Engineer: The target is a bacterial YhcG N-terminal domain-containing protein.

Target sequence: MEIAHISQEYIQAVKDIKSAILKSRYAAAKQANKELLKLYYSVGGYVSAHSRDGYWGSNAIESIAKGLQQELPGLRGFSARNIKNMRMFYEQWSP

Starting nanobody, numbered sequentially: DVQLVESGGGLVQPGGSLRLSCAASESISDDDMMAWYRQGPGEQRELVAVIFPGDFTKYADSVKGRFTISRDNAKNMVYLLMSNLRPEDTAVYYCNRLSEKPWGQGTQVTVSS

A model of the two together, with the target as the first chain:
Amino acid sequence: MEIAHISQEYIQAVKDIKSAILKSRYAAAKQANKELLKLYYSVGGYVSAHSRDGYWGSNAIESIAKGLQQELPGLRGFSARNIKNMRMFYEQWSP
Amino acid sequence: DVQLVESGGGLVQPGGSLRLSCAASESISDDDMMAWYRQGPGEQRELVAVIFPGDFTKYADSVKGRFTISRDNAKNMVYLLMSNLRPEDTAVYYCNRLSEKPWGQGTQVTVSS
């Protein structure tokens, strides 16, 4: 019966294409997370070097966070609190 | 100011599992970095796990593959699922918004035969 064979071919094609889609989505998400981690380390290191050596005033991180919001409206995750967290993350978990 | 209360600790045998919970007094945003710390007997407090904006995670090498941090923003909860526990995991565990103070009471985890 040729009809059953054709139906089986479509089922397998869907499985194969689904697998390829999911693999691609996972790889893209994994790469995005790597880039965000690199960014957070870089910001943390920059802030660590400038704030811990006493070159910056006591409100520097707050001012930077405000400036980032002005330059990149809608930016998420770069509050003054999170920038301080990136500094601590860098200092405790430097590779 | 958000209040964070840790719970779920206890005495377990080596190889056992526990899930720690961290209840927040108000909403935790998915934009917040959240972390679990621990302090073992006579040791300095160390960062164990971090969950970042966008919910990707990072772990201390000593717990990688055994611990999982997660959060449920609908319930204002952060979790630490600990599996394959070892005696060196014995510590008071703290949840925190990283550099935010003050620290909570923590929850004691003791891994002993």

Analyst: All structures and binding outcomes here are predicted from modeled complexes, not measured.

Engineer: In the first round, would changing the binder's methionine 33 to leucine and serine 99 to leucine tighten or loosen the grip?

Analyst: Loosen it, by prediction, so the starting design remains the reference. Met33 rests against the target's Asn85 and Ser99 hydrogen-bonds to it. The variant has no reliable placement, so neither change can be singled out.

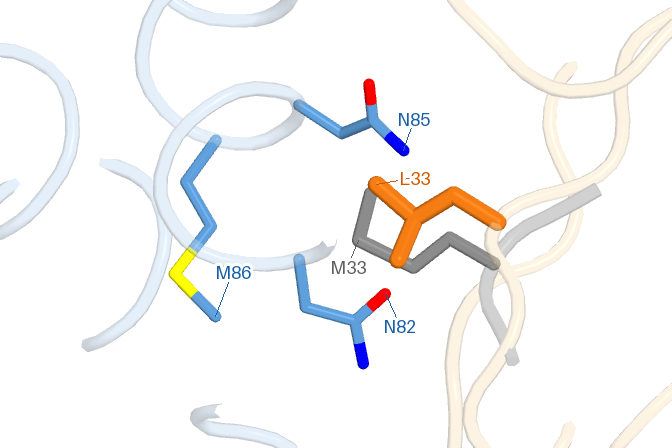
Methionine 33 to leucine near target Asn82, Asn85 and Met86, with the old side chain gray, the new orange and target residues blue. Here and below, any dashes link polar atoms that lie close in one sampled model; a bond that most other predictions lack is treated as absent in the text.

Engineer: How's binding affected by aspartate 30 to asparagine with aspartate 31 to glutamate?

Analyst: It isn't, really, in the models, and neither is kept. In the first binding loop, CDR1, neutral Asn30 gives up a salt bridge to the target's Arg76. Glu31 keeps its own and adds a hydrogen bond to the backbone of target Gly77.

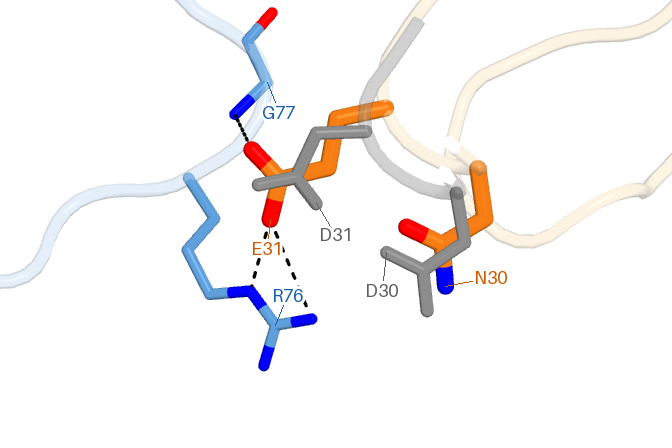
Aspartate 30 to asparagine and aspartate 31 to glutamate, near target Arg76 and Gly77.

Engineer: Does aspartate 31 to glutamate alone strengthen the hold?

Analyst: No, predicted binding stays roughly where it was, as does the reference. The longer acid makes the same salt bridge to target Arg76 and backbone hydrogen bond to Asn82.

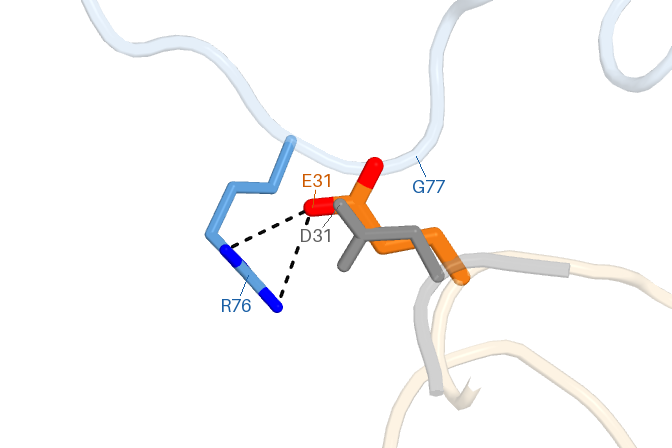
Aspartate 31 to glutamate, near target Arg76 and Gly77.

Engineer: Is aspartate 31 to tyrosine with arginine 97 to tryptophan a gain or a loss?

Analyst: Seemingly a wash in the models, so neither stays. Tyr31 hydrogen-bonds to target Arg76, but both salt bridges to that arginine disappear. In CDR3, Trp97 removes a positive charge beside target Arg81 and retains the backbone bond to Asn85. These effects may cancel.

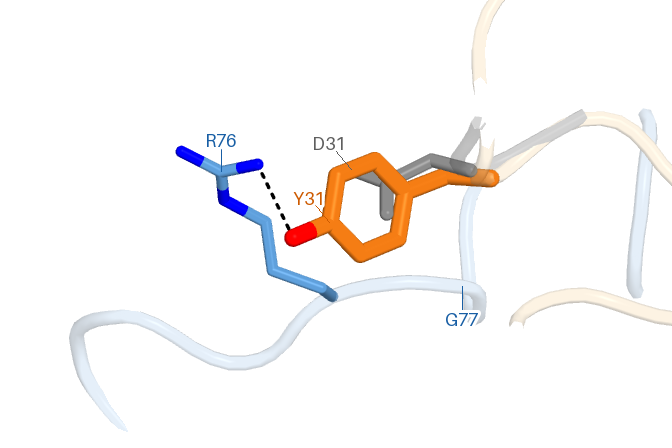
Aspartate 31 to tyrosine, near target Arg76 and Gly77.

Engineer: Would aspartate 30 to serine with phenylalanine 56 to isoleucine tighten or loosen the grip?

Analyst: Tighten it, by prediction, making this the reference. Ser30 trades the salt bridge to target Arg76 for a hydrogen bond. In CDR2, Ile56 leaves target Tyr40 but still lies against Asn33, Leu36 and Leu37, while the binder's Ser99 gains contact with target Met88. A compact, branched side chain may suit those leucines, though the changes share the credit.

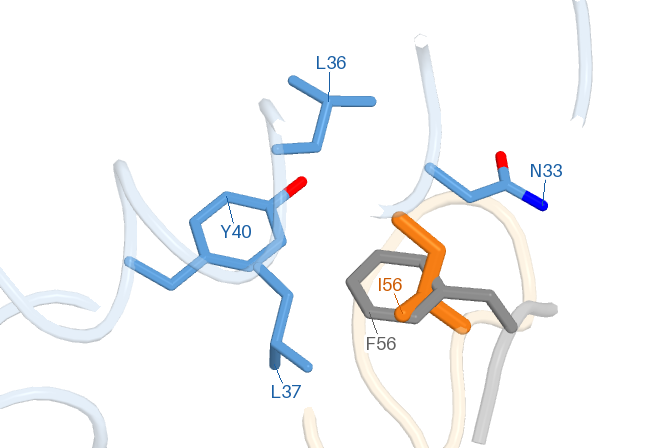
Phenylalanine 56 to isoleucine, near target Asn33, Leu36, Leu37 and Tyr40.

Engineer: How's binding affected by glutamate 100 to aspartate?

Analyst: Hardly at all, as modeled, and the reference stands. The shorter CDR3 acid swaps a salt bridge with target Arg81 for one with Lys84, and Ser99 leaves target Met88.

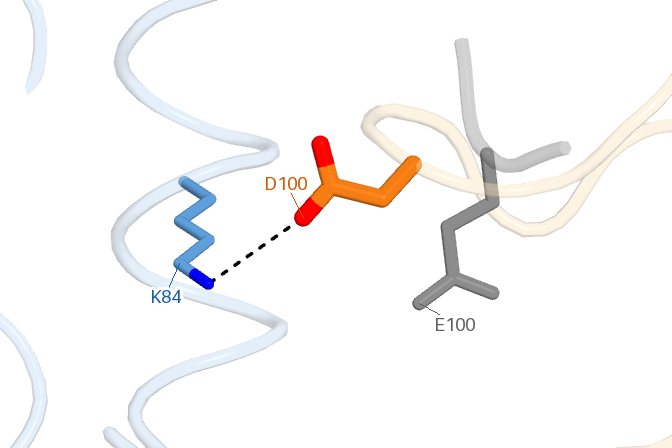
Glutamate 100 to aspartate near target Lys84, with the old binder overlaid on the new pose.

Engineer: Does methionine 33 to isoleucine with threonine 57 to arginine strengthen the hold?

Analyst: No, computed binding is about level, and both are dropped. Ile33 stays against target Asn82 and Asn85 and adds Met86, so another hydrophobic residue seems to fit here. Position 57 makes no lasting target contact either way.

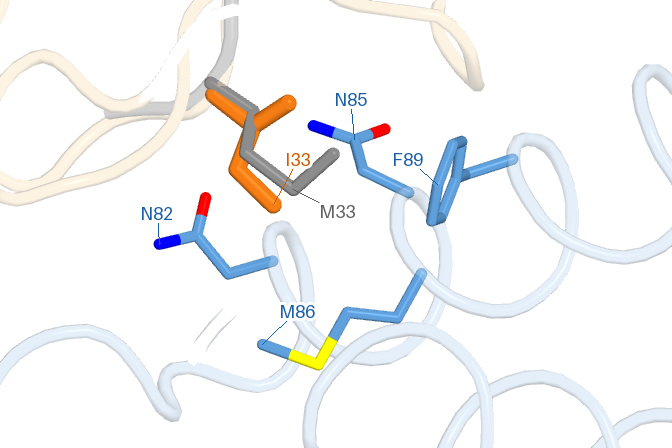
Methionine 33 to isoleucine, near target Asn82, Asn85, Met86 and Phe89.

Engineer: Is isoleucine 56 back to phenylalanine, with glutamate 100 to serine, a gain or a loss?

Analyst: A predicted loss, so the reference stands. Phe56 regains target Tyr40, but Ser100 has no charge to pair with target Arg81 and loses steady contact. The missing salt bridge could matter, as could the returning ring.

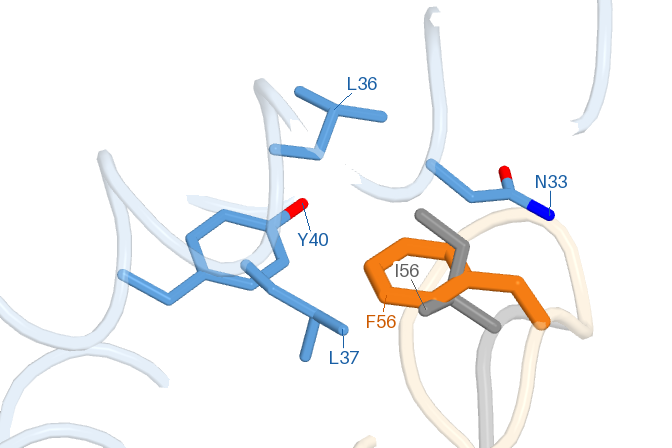
Isoleucine 56 to phenylalanine, near target Asn33, Leu36, Leu37 and Tyr40.

Engineer: Would serine 99 to asparagine tighten or loosen the grip?

Analyst: Neither, likely, going by the prediction, so serine stays. Both small polar residues sit against target Met88. A new hydrogen bond from framework Tyr37 to target Gln92 brings no evident benefit.

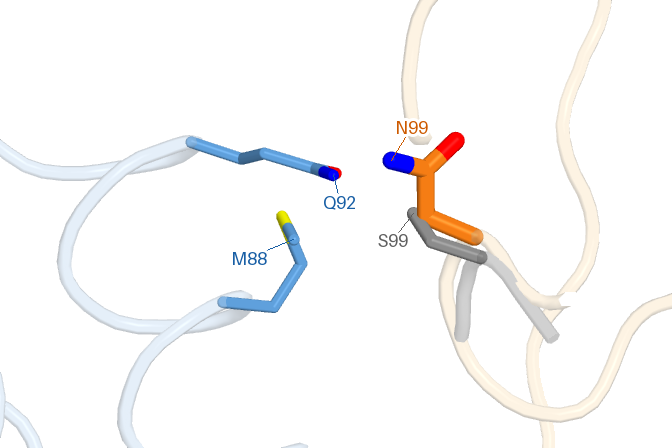
Serine 99 to asparagine, near target Met88 and Gln92.

Engineer: How's binding affected by proline 53 to leucine?

Analyst: Very little in the models, and proline stays. This CDR2 position exchanges contact with target Tyr40 and Gly77 for contact with Arg76, apparently an even trade.

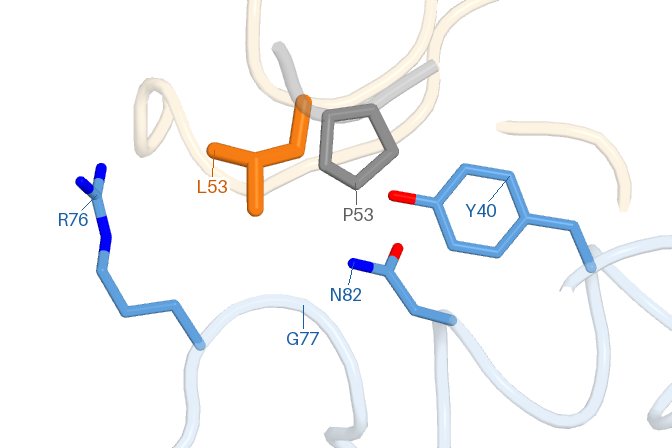
Proline 53 to leucine, near target Tyr40, Arg76, Gly77 and Asn82.

Engineer: Does valine 50 to aspartate with serine 99 to aspartate strengthen the hold?

Analyst: No, predicted binding gets much weaker, and both are discarded. Val50 in CDR2 lies against target Trp93, and Ser99 against Met88. The variant finds no dependable pose. Charges beside those greasy side chains probably shed water at a high cost, though either change could be responsible.

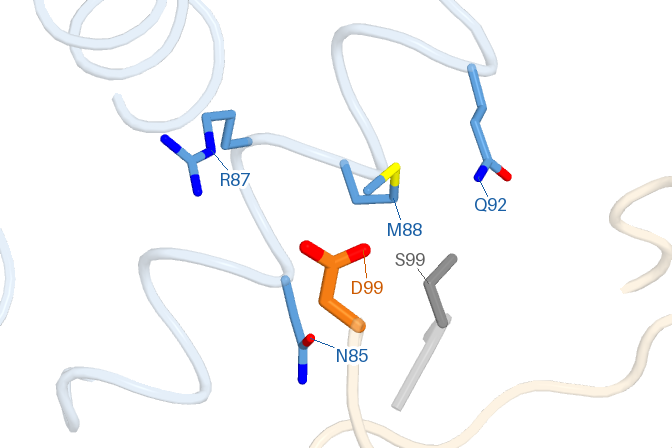
Serine 99 to aspartate near target Asn85, Arg87, Met88 and Gln92, with the variant overlaid on the earlier pose.

Engineer: Is phenylalanine 52 to tyrosine with leucine 98 to tryptophan a gain or a loss?

Analyst: A predicted gain, and the new reference. Tyr52 keeps the ring's contacts with target Leu37, Tyr40 and Phe89. Leu98 touched target Asn85, whereas Trp98 lies against Arg81, where an aromatic face could favor the positive charge. The binder's Met33 shifts from target Asn85 toward Tyr40 and Phe89, and Ala35 also meets Phe89. Either change could drive this repacking.

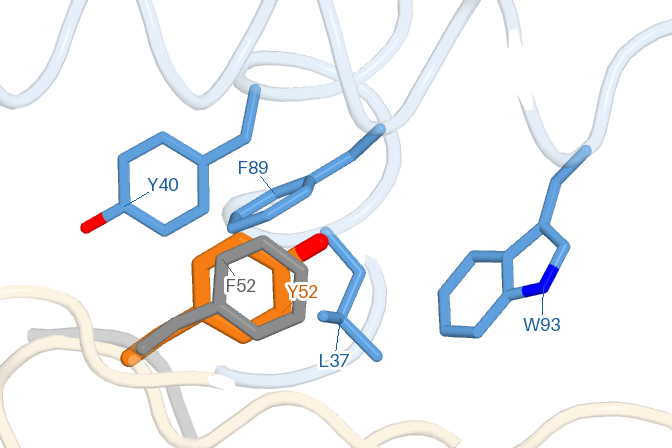
Phenylalanine 52 to tyrosine, near target Leu37, Tyr40, Phe89 and Trp93.

Engineer: On this reference, would glutamate 100 to aspartate tighten or loosen the grip?

Analyst: Tighten it, by prediction, and it is carried forward. Glu100 here pairs with target Lys84 and Arg87, while Asp100 keeps only Lys84, and the binder's Arg97 and Ser99 lose backbone bonds to target Asn85. The contacts don't explain the gain. This change was neutral earlier, so its value appears to depend on its neighbors.

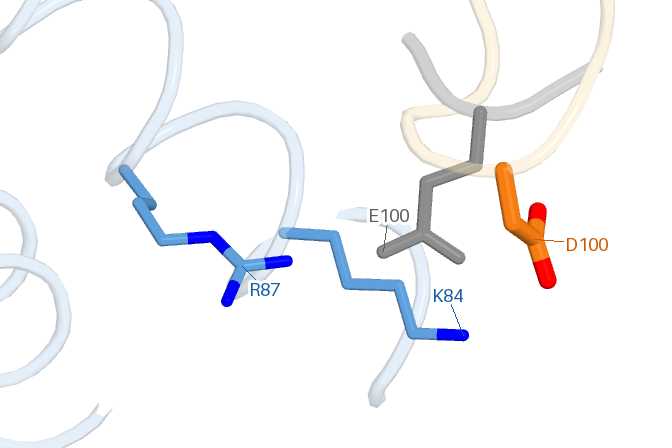
Glutamate 100 to aspartate, near target Lys84 and Arg87.

Engineer: How's binding affected by tyrosine 52 to leucine with tryptophan 98 back to leucine?

Analyst: Very negatively in the models, so both aromatics stay. Leu52 no longer reaches target Leu37, and Leu98 leaves Arg81 for Asn85 and Met88. The binder's Met33 also loses target Tyr40, and Ala35 loses Phe89. The rings may support the surrounding packing, but their shares can't be separated.

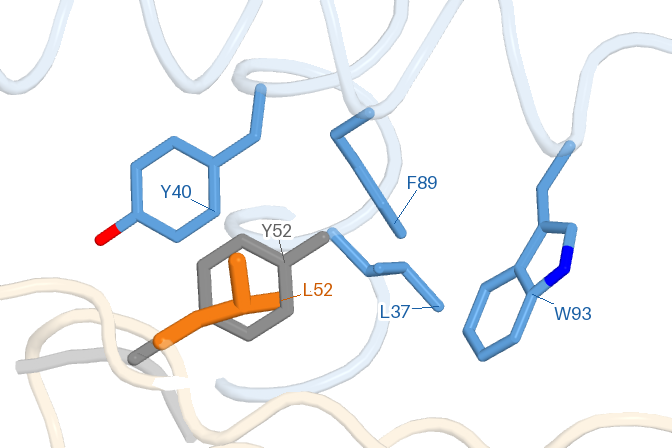
Tyrosine 52 to leucine, near target Leu37, Tyr40, Phe89 and Trp93.

Engineer: Does valine 50 to phenylalanine with tryptophan 98 to glutamate strengthen the hold?

Analyst: No, computed binding gets weaker, and neither is kept. Glu98 stays by target Arg81 and adds a salt bridge to Lys84. Phe50 retains target Phe89 and Trp93 and adds Asn85, but the binder's Met33 and Ala35 both lose Phe89. The larger residue may crowd them out, or the tryptophan may be missed.

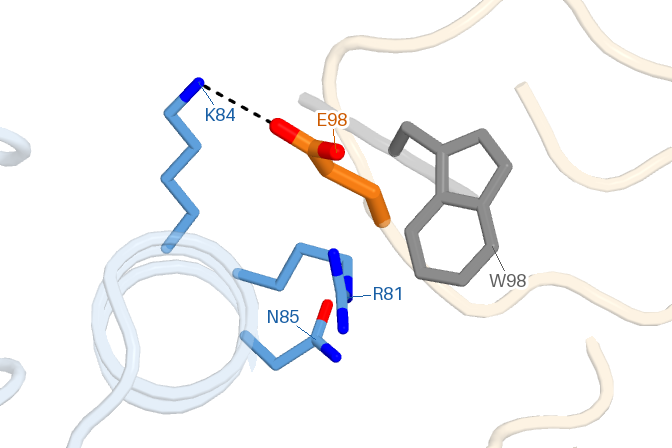
Tryptophan 98 to glutamate, near target Arg81, Lys84 and Asn85.

Engineer: Is serine 99 to asparagine now a gain or a loss?

Analyst: A large predicted loss, so serine stays. Ser99 only grazes target Lys84, and Asn99 only grazes Asn85. Elsewhere, the binder's Met33 loses target Tyr40 and Tyr37 loses Gln92. Such modest shifts hardly explain the drop from a change tolerated earlier.

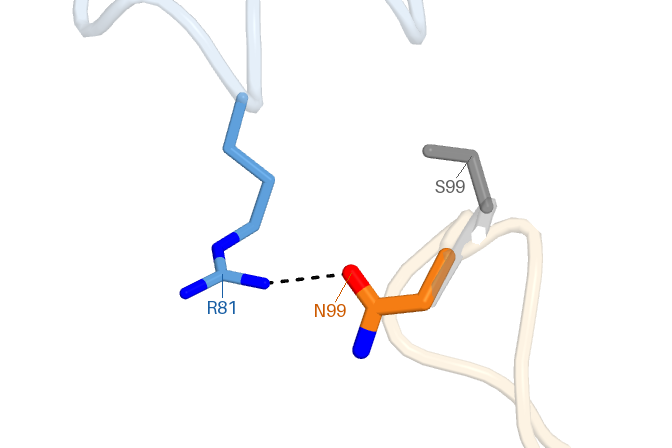
Serine 99 to asparagine near target Arg81, with the old binder overlaid on the new pose.

Engineer: Would valine 50 to proline tighten or loosen the grip?

Analyst: Neither, likely, as modeled, and valine stays. Proline is similarly small and nonpolar, and covers the same target rings, Phe89 and Trp93.

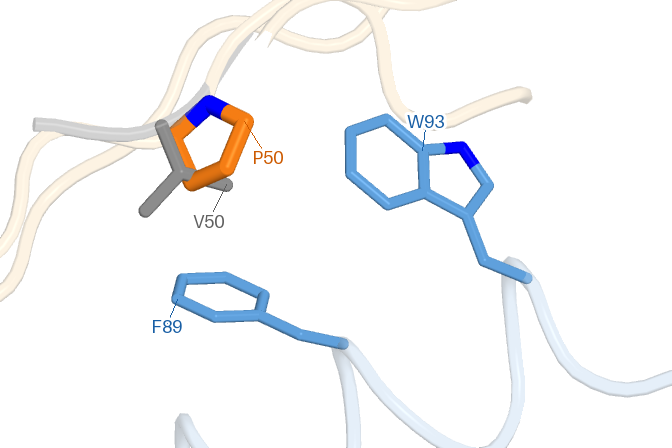
Valine 50 to proline, near target Phe89 and Trp93.

Engineer: How's binding affected by arginine 97 to glycine?

Analyst: Positively, by prediction, and this becomes the reference. Arg97 leaned on target Met88, whereas Gly97 forms backbone hydrogen bonds with target Arg81 and Asn85. The binder's Ser99 now meets Met88, and Pro53 meets target Tyr40. Shedding both bulk and positive charge may let the loop settle against this basic surface, which would fit the lack of gain when bulky tryptophan was tried alongside Tyr31.

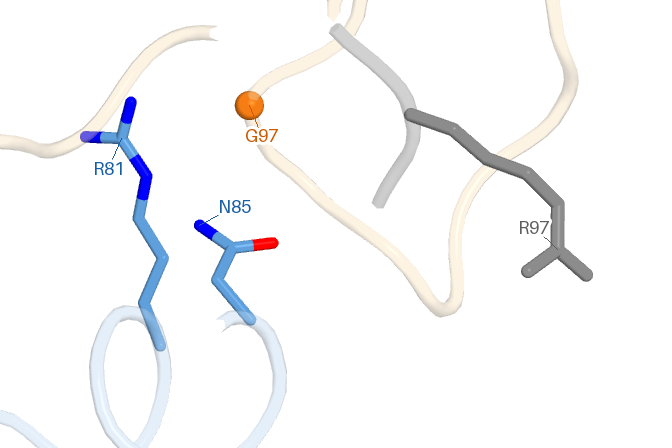
Arginine 97 to glycine near target Arg81 and Asn85, with the old binder overlaid on the new pose.

Engineer: Does methionine 33 to glutamate strengthen the hold?

Analyst: No, predicted binding gets far weaker, and methionine stays. Met33 nestles among target Tyr40, Asn82, Met86 and Phe89. With glutamate, the binder docks differently, and Glu33 pairs with target Arg52 and Arg87. The largely hydrophobic pocket probably cannot accommodate a charge.

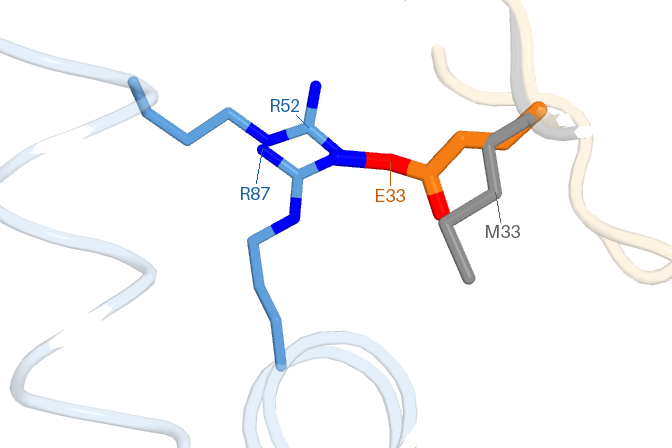
Methionine 33 to glutamate near target Arg52 and Arg87, with the old binder overlaid on the new pose.

Engineer: Which design is best overall?

Analyst: The one carrying Ser30, Tyr52, Ile56, Gly97, Trp98 and Asp100. It is predicted to bind far better than the start, with a confidently modeled interface.

Final sequence: DVQLVESGGGLVQPGGSLRLSCAASESISSDDMMAWYRQGPGEQRELVAVIYPGDITKYADSVKGRFTISRDNAKNMVYLLMSNLRPEDTAVYYCNGWSDKPWGQGTQVTVSS

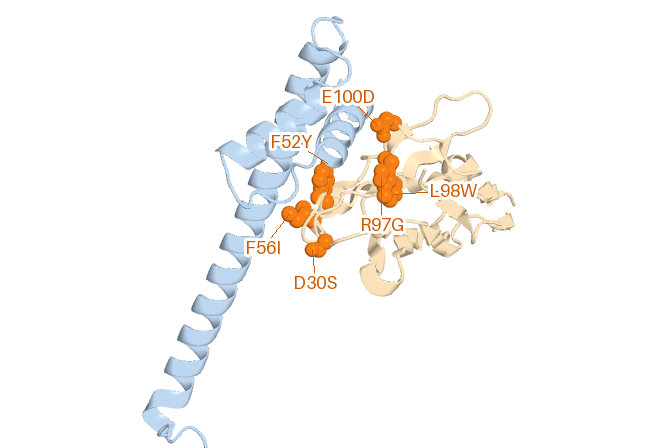
The final complex, with the target pale blue, the binder pale orange and side chains that differ from the start as orange spheres.

Engineer: What does this target want from a binder?

Analyst: The predictions favor hydrophobic cover for its helical patch of Leu36, Leu37, Tyr40, Met86, Phe89 and Trp93. On the binder, that means methionine or perhaps isoleucine at 33, a small nonpolar residue at 50, an aromatic at 52 and isoleucine at 56. Framework Tyr37, Leu47 and Trp103 extend the cover over target Met88, Gln92 and Trp93.

Along the target's basic edge, the favored design pairs binder Asp31 with Arg76, Asp32 with Arg81 and Asp100 with Lys84, though position 31 tolerates variation. Its CDR3 has glycine at 97 for backbone bonding, tryptophan at 98 against target Arg81 and serine at 99. The preferences at 52, 56 and 98 rest on paired changes, so they are less certain.

The predictions argue against charge at 33 and probably at 50, against replacing both aromatics at 52 and 98 with leucine, and against enlarging Ser99 in the final loop. Extra salt bridges don't seem to make up for lost packing, and a change that looks neutral in one design can help or hurt in another.